The binder covered a surface of Immunity protein 21, from Actinomycetes, where a short helix bearing acidic and hydrophobic side chains lies among loops, one of which presents a tryptophan. The binder, an 86-residue minibinder, met this surface mainly through its third and fourth helices. All structures and outcomes here were computed, with no measured affinities behind them.

Target sequence: MTVSWTHVGRLWTNGEPFLAVDAGLREAWRGSSDDQFDQVVDLGWQDTGIAVGTGRAVLVGGDGVVRDDSWIEVLTAQDGSIAVVQASGSRYPDTVADALRFPHTDDQVGEVLRVPSGVLALFSAAVDGAGAHSTPLAPARPGPVPLRHGPPSSLRVDPGLLLPVTATSFQLRVRWYTALDDDACFARWLLTPVRSTHM

Starting binder: MSEKERRQFEFVYELYEEYKEQLKKAVKSPEFKGMSPEEKKAYILNTIIEFKDEAFRELDGLSLEVLVYIKRMQYALKMKFKESVR

In silico complex, binder last:
Amino acid sequence: MTVSWTHVGRLWTNGEPFLAVDAGLREAWRGSSDDQFDQVVDLGWQDTGIAVGTGRAVLVGGDGVVRDDSWIEVLTAQDGSIAVVQASGSRYPDTVADALRFPHTDDQVGEVLRVPSGVLALFSAAVDGAGAHSTPLAPARPGPVPLRHGPPSSLRVDPGLLLPVTATSFQLRVRWYTALDDDACFARWLLTPVRSTHM
Amino acid sequence: MSEKERRQFEFVYELYEEYKEQLKKAVKSPEFKGMSPEEKKAYILNTIIEFKDEAFRELDGLSLEVLVYIKRMQYALKMKFKESVR
């Protein structure tokens, strides 16, 4: 059975990772104004998350090998899963589709992400989550948004994304640089709903 | 984009390239190869701190865009040498 994915937004990175974090925690991240991005740089290369206020964020994008700068595509499935794909190559839309179909059983198992507000915020780890040193967060827009590789690199700090979610806890799985045929490659961050604590 | 801001982006990129080449040479050296994994990690991260400190010392009147660019280049250096810390 094939999972059906819906594109809901894209983020532009110039090589830095983005935080994926409960929207209620975004004011606690001061990546720019309080230099908390140094904590991201200090992480181990295999670390998948970071503390934000009283909770945690996971890191998405910024693979560093797929591309230095690129779009990060954000997609959702009907089961509530979220996929974040960084892809490269001349057959970009096909490469994104291949990344979504690629098996995840050998992916790195990351931490569980909690989203109690029901809204996931995605924004560059190099900015603040709110205030003067932040970027706007655009609403997610499900639909047939065309996928394409590589508009010209922007030196502006592009908007992040606000994504309503149907689950409040997700298991992260990470697939770093993965080569496909020809010049195609991808990295993928997969968030799969998990049940809350059951009594 | 202002002419000042364009020059700042170019300076940061050129500085990044200098530090990248410095690390490329360092990680191939017998001295680096003899380090423990912890020492290798510290060496790379300290070099990245030096890059950041030099960029901030040499530039003034930085926009949010240039500030973020410096941080992005720090991370780019980190990821470029991911395999070197084994």
């Amino acid at each position: 059975m094939t999972v059906s994915w819906t594109h809901v937004g894209r983020l532009w990175t110039n090589g830095e990772p983005f935080l994926a974090v409960d929207a209620g925690l975004r004011e606690a991240w001061r990546g720019s104004s309080d230099d908390q991005f140094d904590q991201v740089v200090d992480l181990g290369w295999q670390d998948t998350g970071i503390a934000v206020g009283t909770g945690r964020a996971v890191l998405v994008g910024g693979d560093g090998v797929v591309r230095d700068d690129s779009w990060i595509e954000v997609l959702t499935a009907q089961d509530g899963s979220i996929a974040v794909v960084q892809a490269s190559g001349s057959r970009y839309p096909d490469t994104v589709a291949d990344a979504l179909r690629f098996p995840h059983t050998d992916d790195q198992v990351g931490e569980v992400l909690r989203v109690p507000s029901g809204v996931l915020a995605l924004f560059s780890a190099a900015v603040d989550g709110a205030g003067a040193h932040s970027t706007p967060l655009a609403p997610a827009r499900p639909g047939p948004v065309p996928l394409r590789h590589g508009p010209p690199s922007s030196l502006r700090v592009d908007p992040g994304l606000l994504l309503p979610v149907t689950a409040t806890s997700f298991q992260l799985r990470v697939r770093w640089y993965t080569a496909l045929d020809d010049d195609a490659c991808f990295a993928r961050w997969l968030l799969t709903p998990v049940r809350s604590t059951h009594m | 984009m202002s002419e000042k801001e364009r020059r700042q982006f170019e300076f940061v990129y050129e500085l990044y390239e200098e530090y990248k080449e410095q690390l490329k040479k360092a990680v191939k050296s017998p001295e680096f190869k003899g380090m423990s994994p912890e020492e290798k990690k510290a060496y790379i991260l300290n070099t990245i701190i030096e890059f950041k400190d030099e960029a901030f010392r040499e530039l003034d009147g930085l926009s949010l865009e240039v500030l973020v660019y410096i941080k992005r280049m720090q991370y780019a250096l980190k990821m470029k040498f991911k395999e070197s810390v084994r």

## Design 1: positions 79 and 82

Met79Val + Lys82Ala shortened two helix 4 side chains that lay against target Trp45. The design ranked lower than the start and was dropped. Ala82 still reached the tryptophan, but Val79 only grazed it, so poorer coverage of the ring may have been the cost.

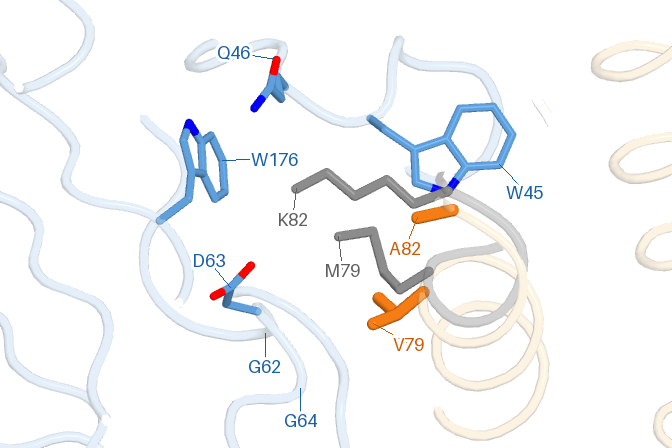
Met79Val + Lys82Ala near target Trp45, with old side chains gray, new ones orange and target residues blue. Only one of the repeated predictions is pictured each time, with dashes for its possible hydrogen bonds; the text follows the consensus of the predictions, so the two can differ.

## Design 2: positions 22 and 67

Gln22Lys + Leu67Ile changed residues in helices 1 and 4, neither in steady contact with the target. Predicted binding improved, making this the best design so far. Lys22 stayed clear of the target and Ile67 merely brushed target Ser32, which hardly explains the gain.

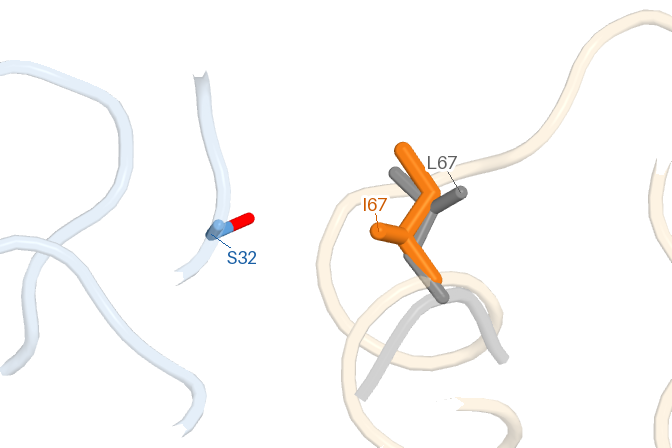
Leu67Ile beside target Ser32.

## Design 3: positions 67 and 78

Ile67Ser + Lys78Tyr altered helix 4. Ile67 had grazed target Ser32, while Lys78 hydrogen-bonded to the backbone of target Val40, Val41 and Leu43 and lay against Val41 and Trp45. The pair was predicted to destabilize the complex greatly. Tyr78 kept only the Val41 contact. Lysine's ammonium group suits the exposed carbonyls at the end of a helix, and tyrosine probably could not replace it.

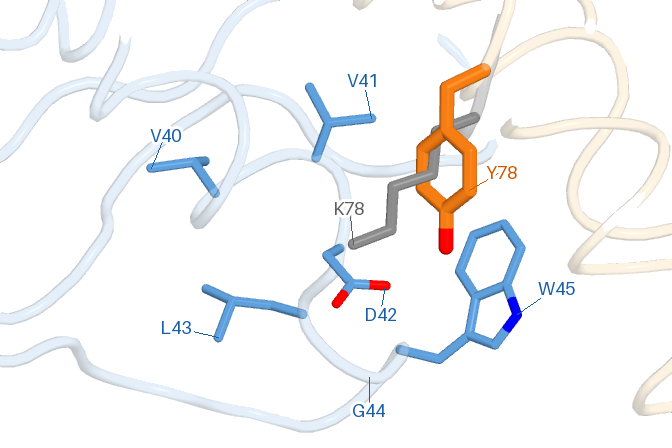
Lys78Tyr with target Val40, Val41, Leu43 and Trp45.

## Design 4: positions 41 and 75

In Lys41Arg + Tyr75Phe, the helix 3 lysine had touched target Trp45, and the helix 4 tyrosine target Glu16, Pro17, Phe37 and Val40. The result was computed to be unfavorable. Both replacements kept those contacts, and Arg41 bonded to the backbone of target Asp42. However, binder Lys78 lost its bond to target Val40. The missing hydroxyl may have mattered, but the contacts give no clear cause.

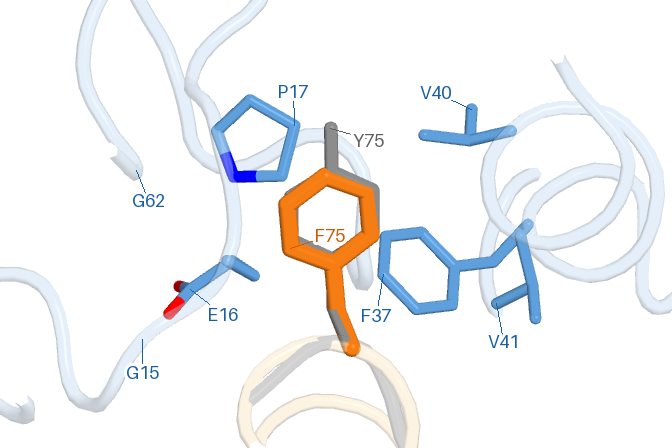
Tyr75Phe among target Glu16, Pro17, Phe37 and Val40.

## Design 5: positions 44 and 78

Ile44His + Lys78Thr replaced a helix 3 residue that skimmed target Trp45, along with the backbone-binding lysine. This design ranked far lower than the best design so far. His44 made no steady contact, and Thr78 touched only target Val41. Threonine was likely too short to supply the lysine's hydrogen bonds.

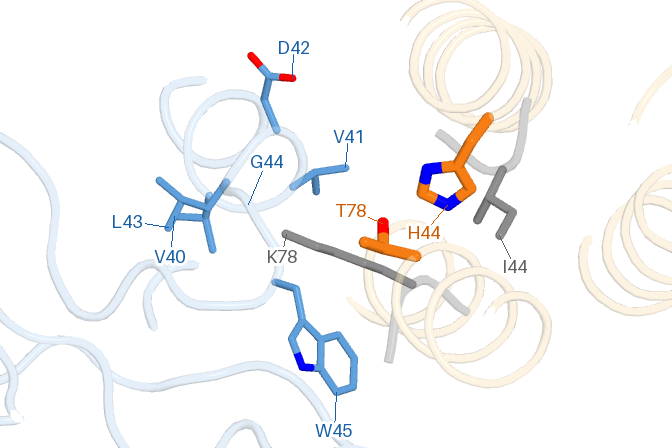
Ile44His + Lys78Thr near target Val41 and Trp45.

## Design 6: positions 48 and 78

Ile48Ser + Lys78Tyr changed the same lysine and a helix 3 isoleucine lightly touching target Val41. Predicted binding was sharply reduced. Ser48 lost contact, and Tyr78 lay on target Trp45 without the backbone bonds. Three large losses with different partner mutations pointed to Lys78, although it was never changed alone.

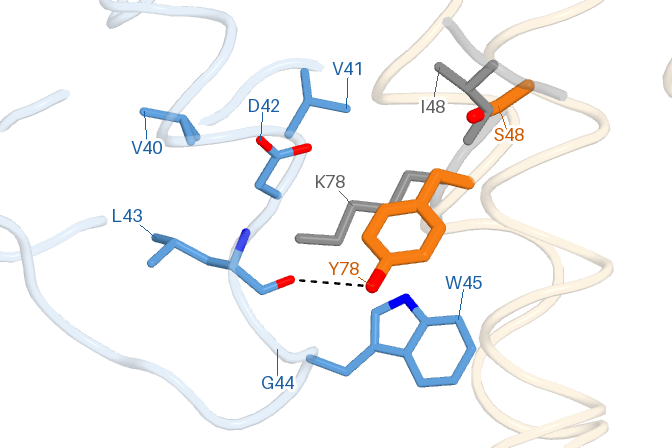
Ile48Ser + Lys78Tyr along target Val40 to Trp45.

## Design 7: positions 75 and 79

Tyr75Phe + Met79Glu altered the ring beside target Pro17 and Phe37 and the methionine on target Trp45. The combination was computed to be highly unfavorable. Phe75 stayed seated, whereas Glu79 only skimmed Trp45 and the target loop containing Asp63. A carboxylate plausibly suited neither the aromatic ring nor the acidic loop.

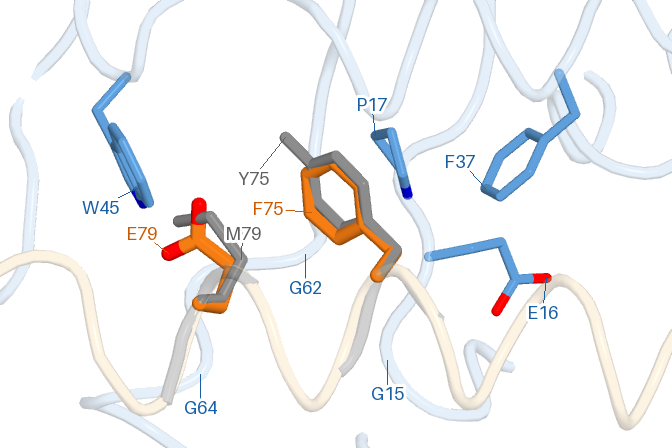
Tyr75Phe + Met79Glu with target Pro17, Phe37 and Trp45.

## Design 8: positions 71 and 80

Lys71Leu + Lys80Ala removed two helix 4 charges. Lys71 had bonded to the backbone of target Gly31 and touched Ser32, Phe37 and Ala126, while Lys80 formed a salt bridge with target Asp68. Predicted binding was essentially unchanged, and the pair was not kept. Ala80 lost the bridge, but Leu71 retained target Phe37 and Ala126, so hydrophobic contact perhaps offset the polar losses.

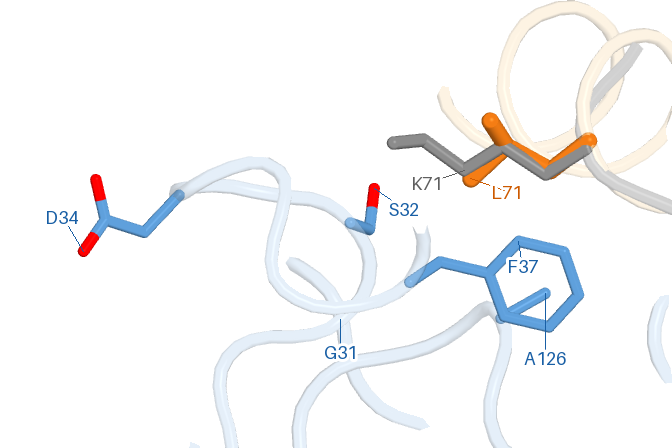
Lys71Leu with target Gly31, Phe37 and Ala126.

## Design 9: positions 41 and 71

Lys41Glu + Lys71Glu reversed one charge beside target Trp45 and another beside target Gly31 and Phe37. The design ranked much lower. Glu41 still touched the tryptophan, but Glu71 sat near target Asp38, and binder Lys78 lost some contacts. Repulsion from the acidic target helix was a likely contributor.

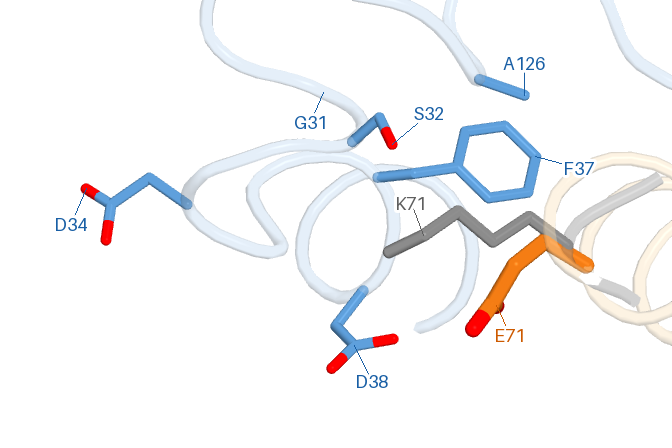
Lys71Glu near target Asp34, Phe37 and Asp38.

## Design 10: positions 16 and 71

Tyr16Phe + Lys71Leu changed a helix 1 tyrosine with no steady target contact and the lysine bonded to target Gly31. Predicted binding fell steeply, and the binder could not be placed reliably. Since Leu71 had been tolerated in design 8, Phe16 or the combination may have been responsible.

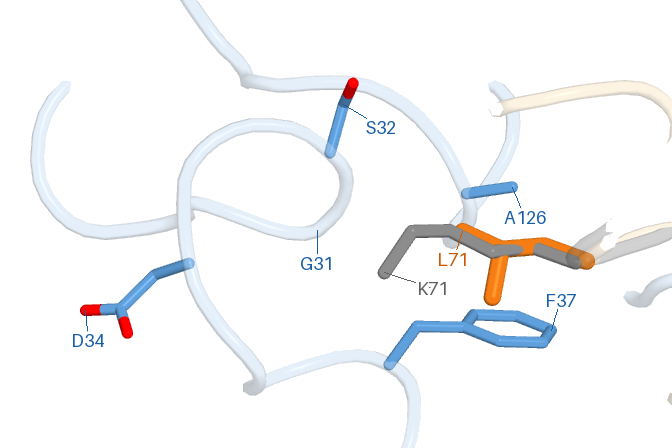
Lys71Leu, overlaid on the earlier design's pose, near target Gly31 and Phe37.

## Design 11: positions 41, 48, 64 and 75

Lys41Gly + Ile48Leu + Leu64Glu + Tyr75Met replaced residues touching, respectively, target Trp45, Val41 (lightly), His133 and the patch around Pro17. The set was predicted to destabilize the complex severely. No dependable binding arrangement emerged, leaving the cause uncertain, though glycine can weaken a helix and methionine lacks tyrosine's flat ring.

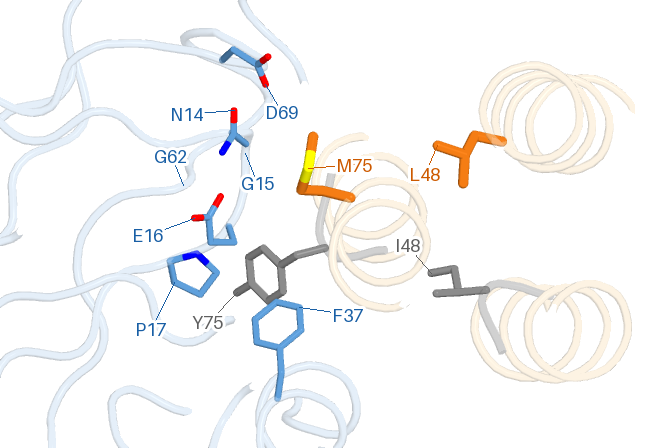
Ile48Leu + Tyr75Met with target Glu16, Pro17 and Phe37.

## Design 12: positions 52 and 68

Lys52Arg + Val68Ile changed a helix 3 lysine salt-bridged to target Asp38 and a helix 4 valine against target Ala126, Val127 and Val157. It ranked higher, replacing design 2 as the best design so far. Arg52 had no steady partner, Ile68 met target Ser32 and Ala126, and binder Lys20 gained a salt bridge to target Asp68. Isoleucine may have fitted more snugly, but contacts were also lost elsewhere, and neither mutation was isolated.

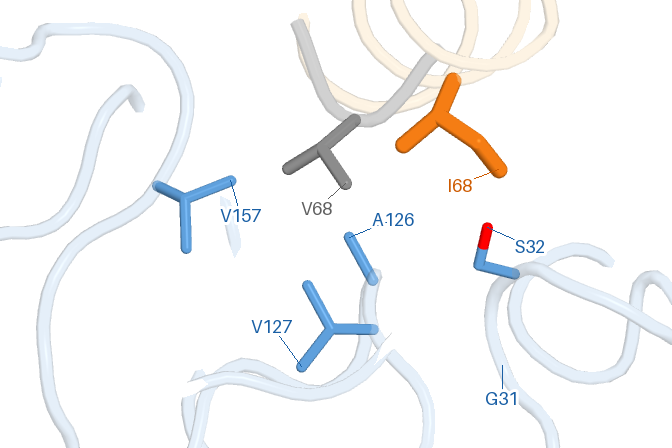
Val68Ile among target Ser32, Ala126, Val127 and Val157.

## Design 13: positions 48 and 68

Ile48Ala + Ile68Val trimmed two isoleucines, the first now without steady target contact and the second against target Ser32 and Ala126. Predicted binding was reduced. Neither position changed partners, so the contacts explain little; lost bulk at either could have mattered.

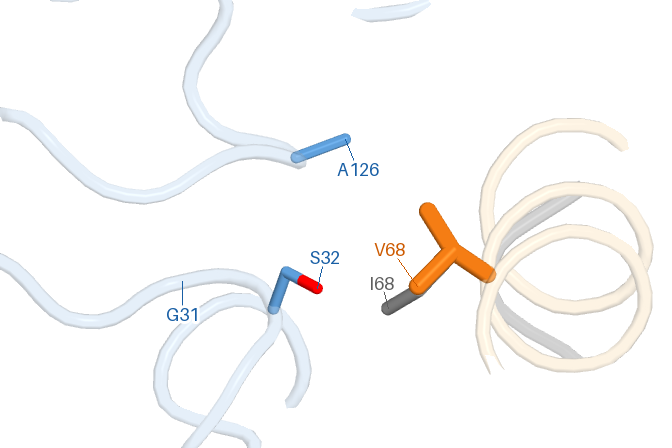
Ile68Val beside target Ser32 and Ala126.

## Design 14: positions 45 and 80

Leu45Val + Lys80Leu replaced a helix 3 leucine resting on target Trp45 and a lysine bonded to target Asp68 and the Gly64 backbone. The design ranked far lower. The binder shifted, Val45 only brushed target Val41 and Asp42, and Leu80 lost contact. The lysine's bonds may have mattered in this pose, although design 8 had tolerated alanine there.

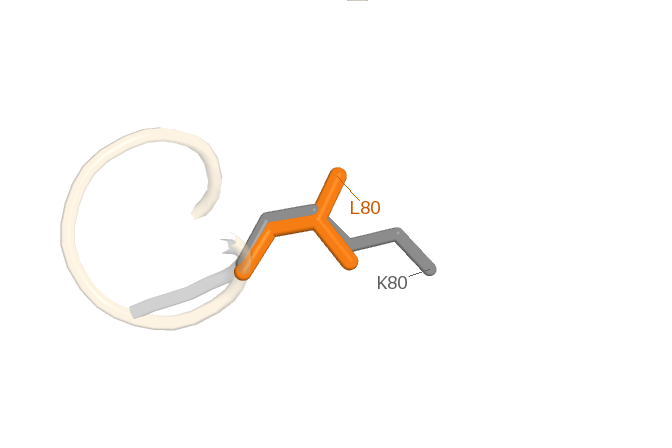
Lys80Leu, with the old binder overlaid on the new pose and no target residue close enough to draw.

## Design 15: positions 71 and 80

Before Lys71Leu + Lys80Arg, Lys71 formed salt bridges with target Asp35 and Asp38, and Lys80 engaged target Gly64 and Asp68. The exchange was computed to be unfavorable. Leu71 touched only target Phe37, while Arg80 kept the salt bridge but lost the glycine. Leucine perhaps cost more than in design 8 because it now displaced salt bridges.

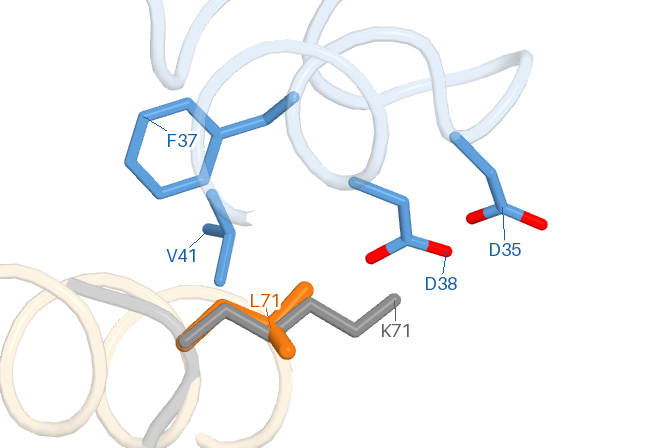
Lys71Leu with target Asp35, Phe37 and Asp38.

## Design 16: positions 45, 68, 72 and 74

Leu45Val + Ile68Val + Arg72Gln + Gln74Met spanned helices 3 and 4. Leu45 had touched target Trp45, Ile68 target Ser32 and Ala126, and Gln74 target Val41, while Arg72 formed a salt bridge with target Glu16. Together they were predicted to stabilize the complex, and this became the best design so far.

In a shifted pose, Val45 met target Val41, Met74 covered target Phe37 and Val41, and Val68 reached target Ala126 and Val157. Gln72 hydrogen-bonded to target Asn14 and Glu16. Fuller hydrophobic coverage of the target helix plausibly helped. Both valines had appeared in lower-ranked designs, a reminder that a combination's outcome cannot be assigned to each member.

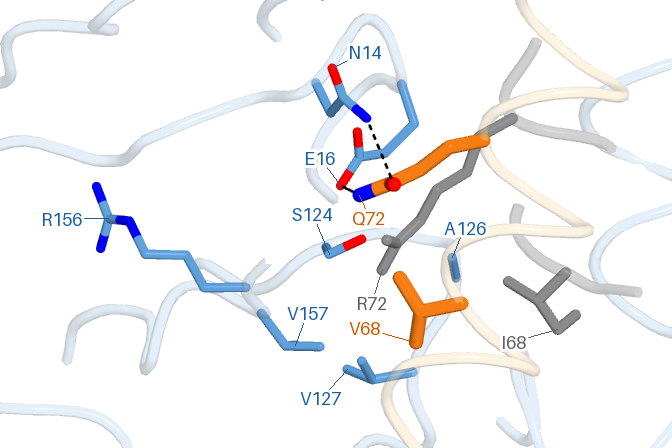
Ile68Val + Arg72Gln with target Asn14, Glu16, Ala126 and Val157.

## Design 17: positions 52 and 72

Arg52Lys + Gln72Arg restored two starting residues, where Arg52 now paired with target Asp35 and Asp38, and Gln72 with target Asn14 and Glu16. It ranked about level and was not carried forward. Lys52 kept the salt bridges and Arg72 formed one with target Glu16, suggesting that both sites accepted either polar residue.

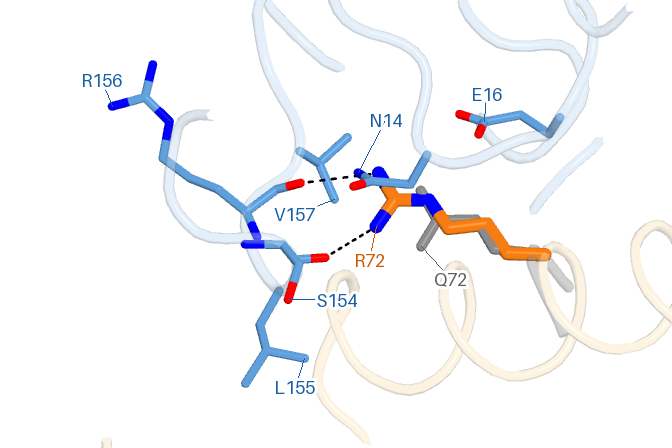
Gln72Arg near target Asn14, Glu16 and Ser154.

## Design 18: positions 9, 41, 72 and 75

Phe9Tyr + Lys41Gly + Gln72Ile + Tyr75Glu changed the helix 1 contact with target Leu155 and residues engaging, respectively, target Asp42, Asn14 and the Pro17 patch. Predicted binding was greatly reduced. The binder took a different pose, with Tyr9 still on target Leu155, Gly41 out of contact, Ile72 against target Val127 and Val157, and Glu75 near target Asp38. Losing the ring at position 75 and adding repulsion probably contributed.

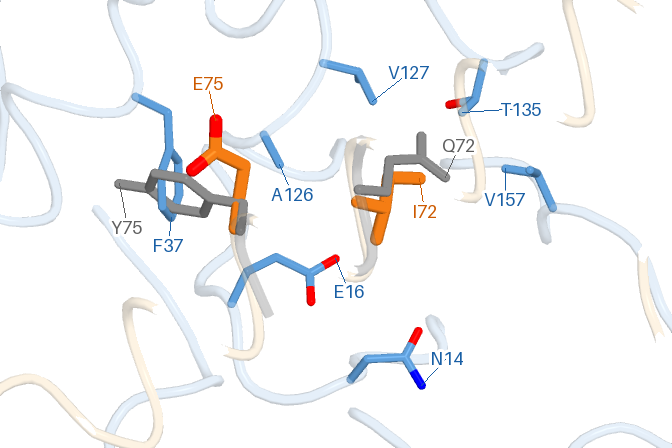
Gln72Ile + Tyr75Glu, with the old binder overlaid on the new pose, near target Glu16, Phe37 and Val127.

## The best design

Design 16 was the best overall and ranked far higher than the start, with a confidently predicted interface. It carried Gln22Lys + Leu45Val + Lys52Arg + Leu67Ile + Arg72Gln + Gln74Met.

Final binder: MSEKERRQFEFVYELYEEYKEKLKKAVKSPEFKGMSPEEKKAYIVNTIIEFRDEAFRELDGLSLEVIVYIKQMMYALKMKFKESVR

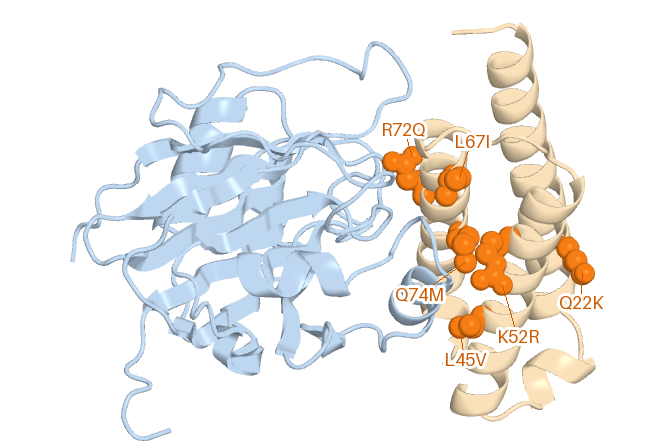
The final complex, with the target pale blue, the binder pale orange and side chains differing from the start as orange spheres.

## What the target wants

The predictions favor an interface carried by binder helix 4, with lysine at 78 to bond to the backbone at the end of the target helix and tyrosine at 75 against target Pro17 and Phe37. Around these they favor hydrophobic side chains: Met79 on target Trp45, Val45, Ile48 and Met74 around target Val41, and valine or isoleucine at 68 beside target Ala126.

The target's acidic patch at Asp35 and Asp38 is predicted to suit lysine or arginine at binder position 52, with lysine more dependable than leucine at 71. Binder position 72 accepts glutamine or arginine facing target Glu16.

Because mutations always came in groups, these preferences remain inferences. The predictions argue most strongly against replacing Lys78, removing the ring at 75, or placing glutamate at binder positions 71, 75 or 79, near the target's own negative charges.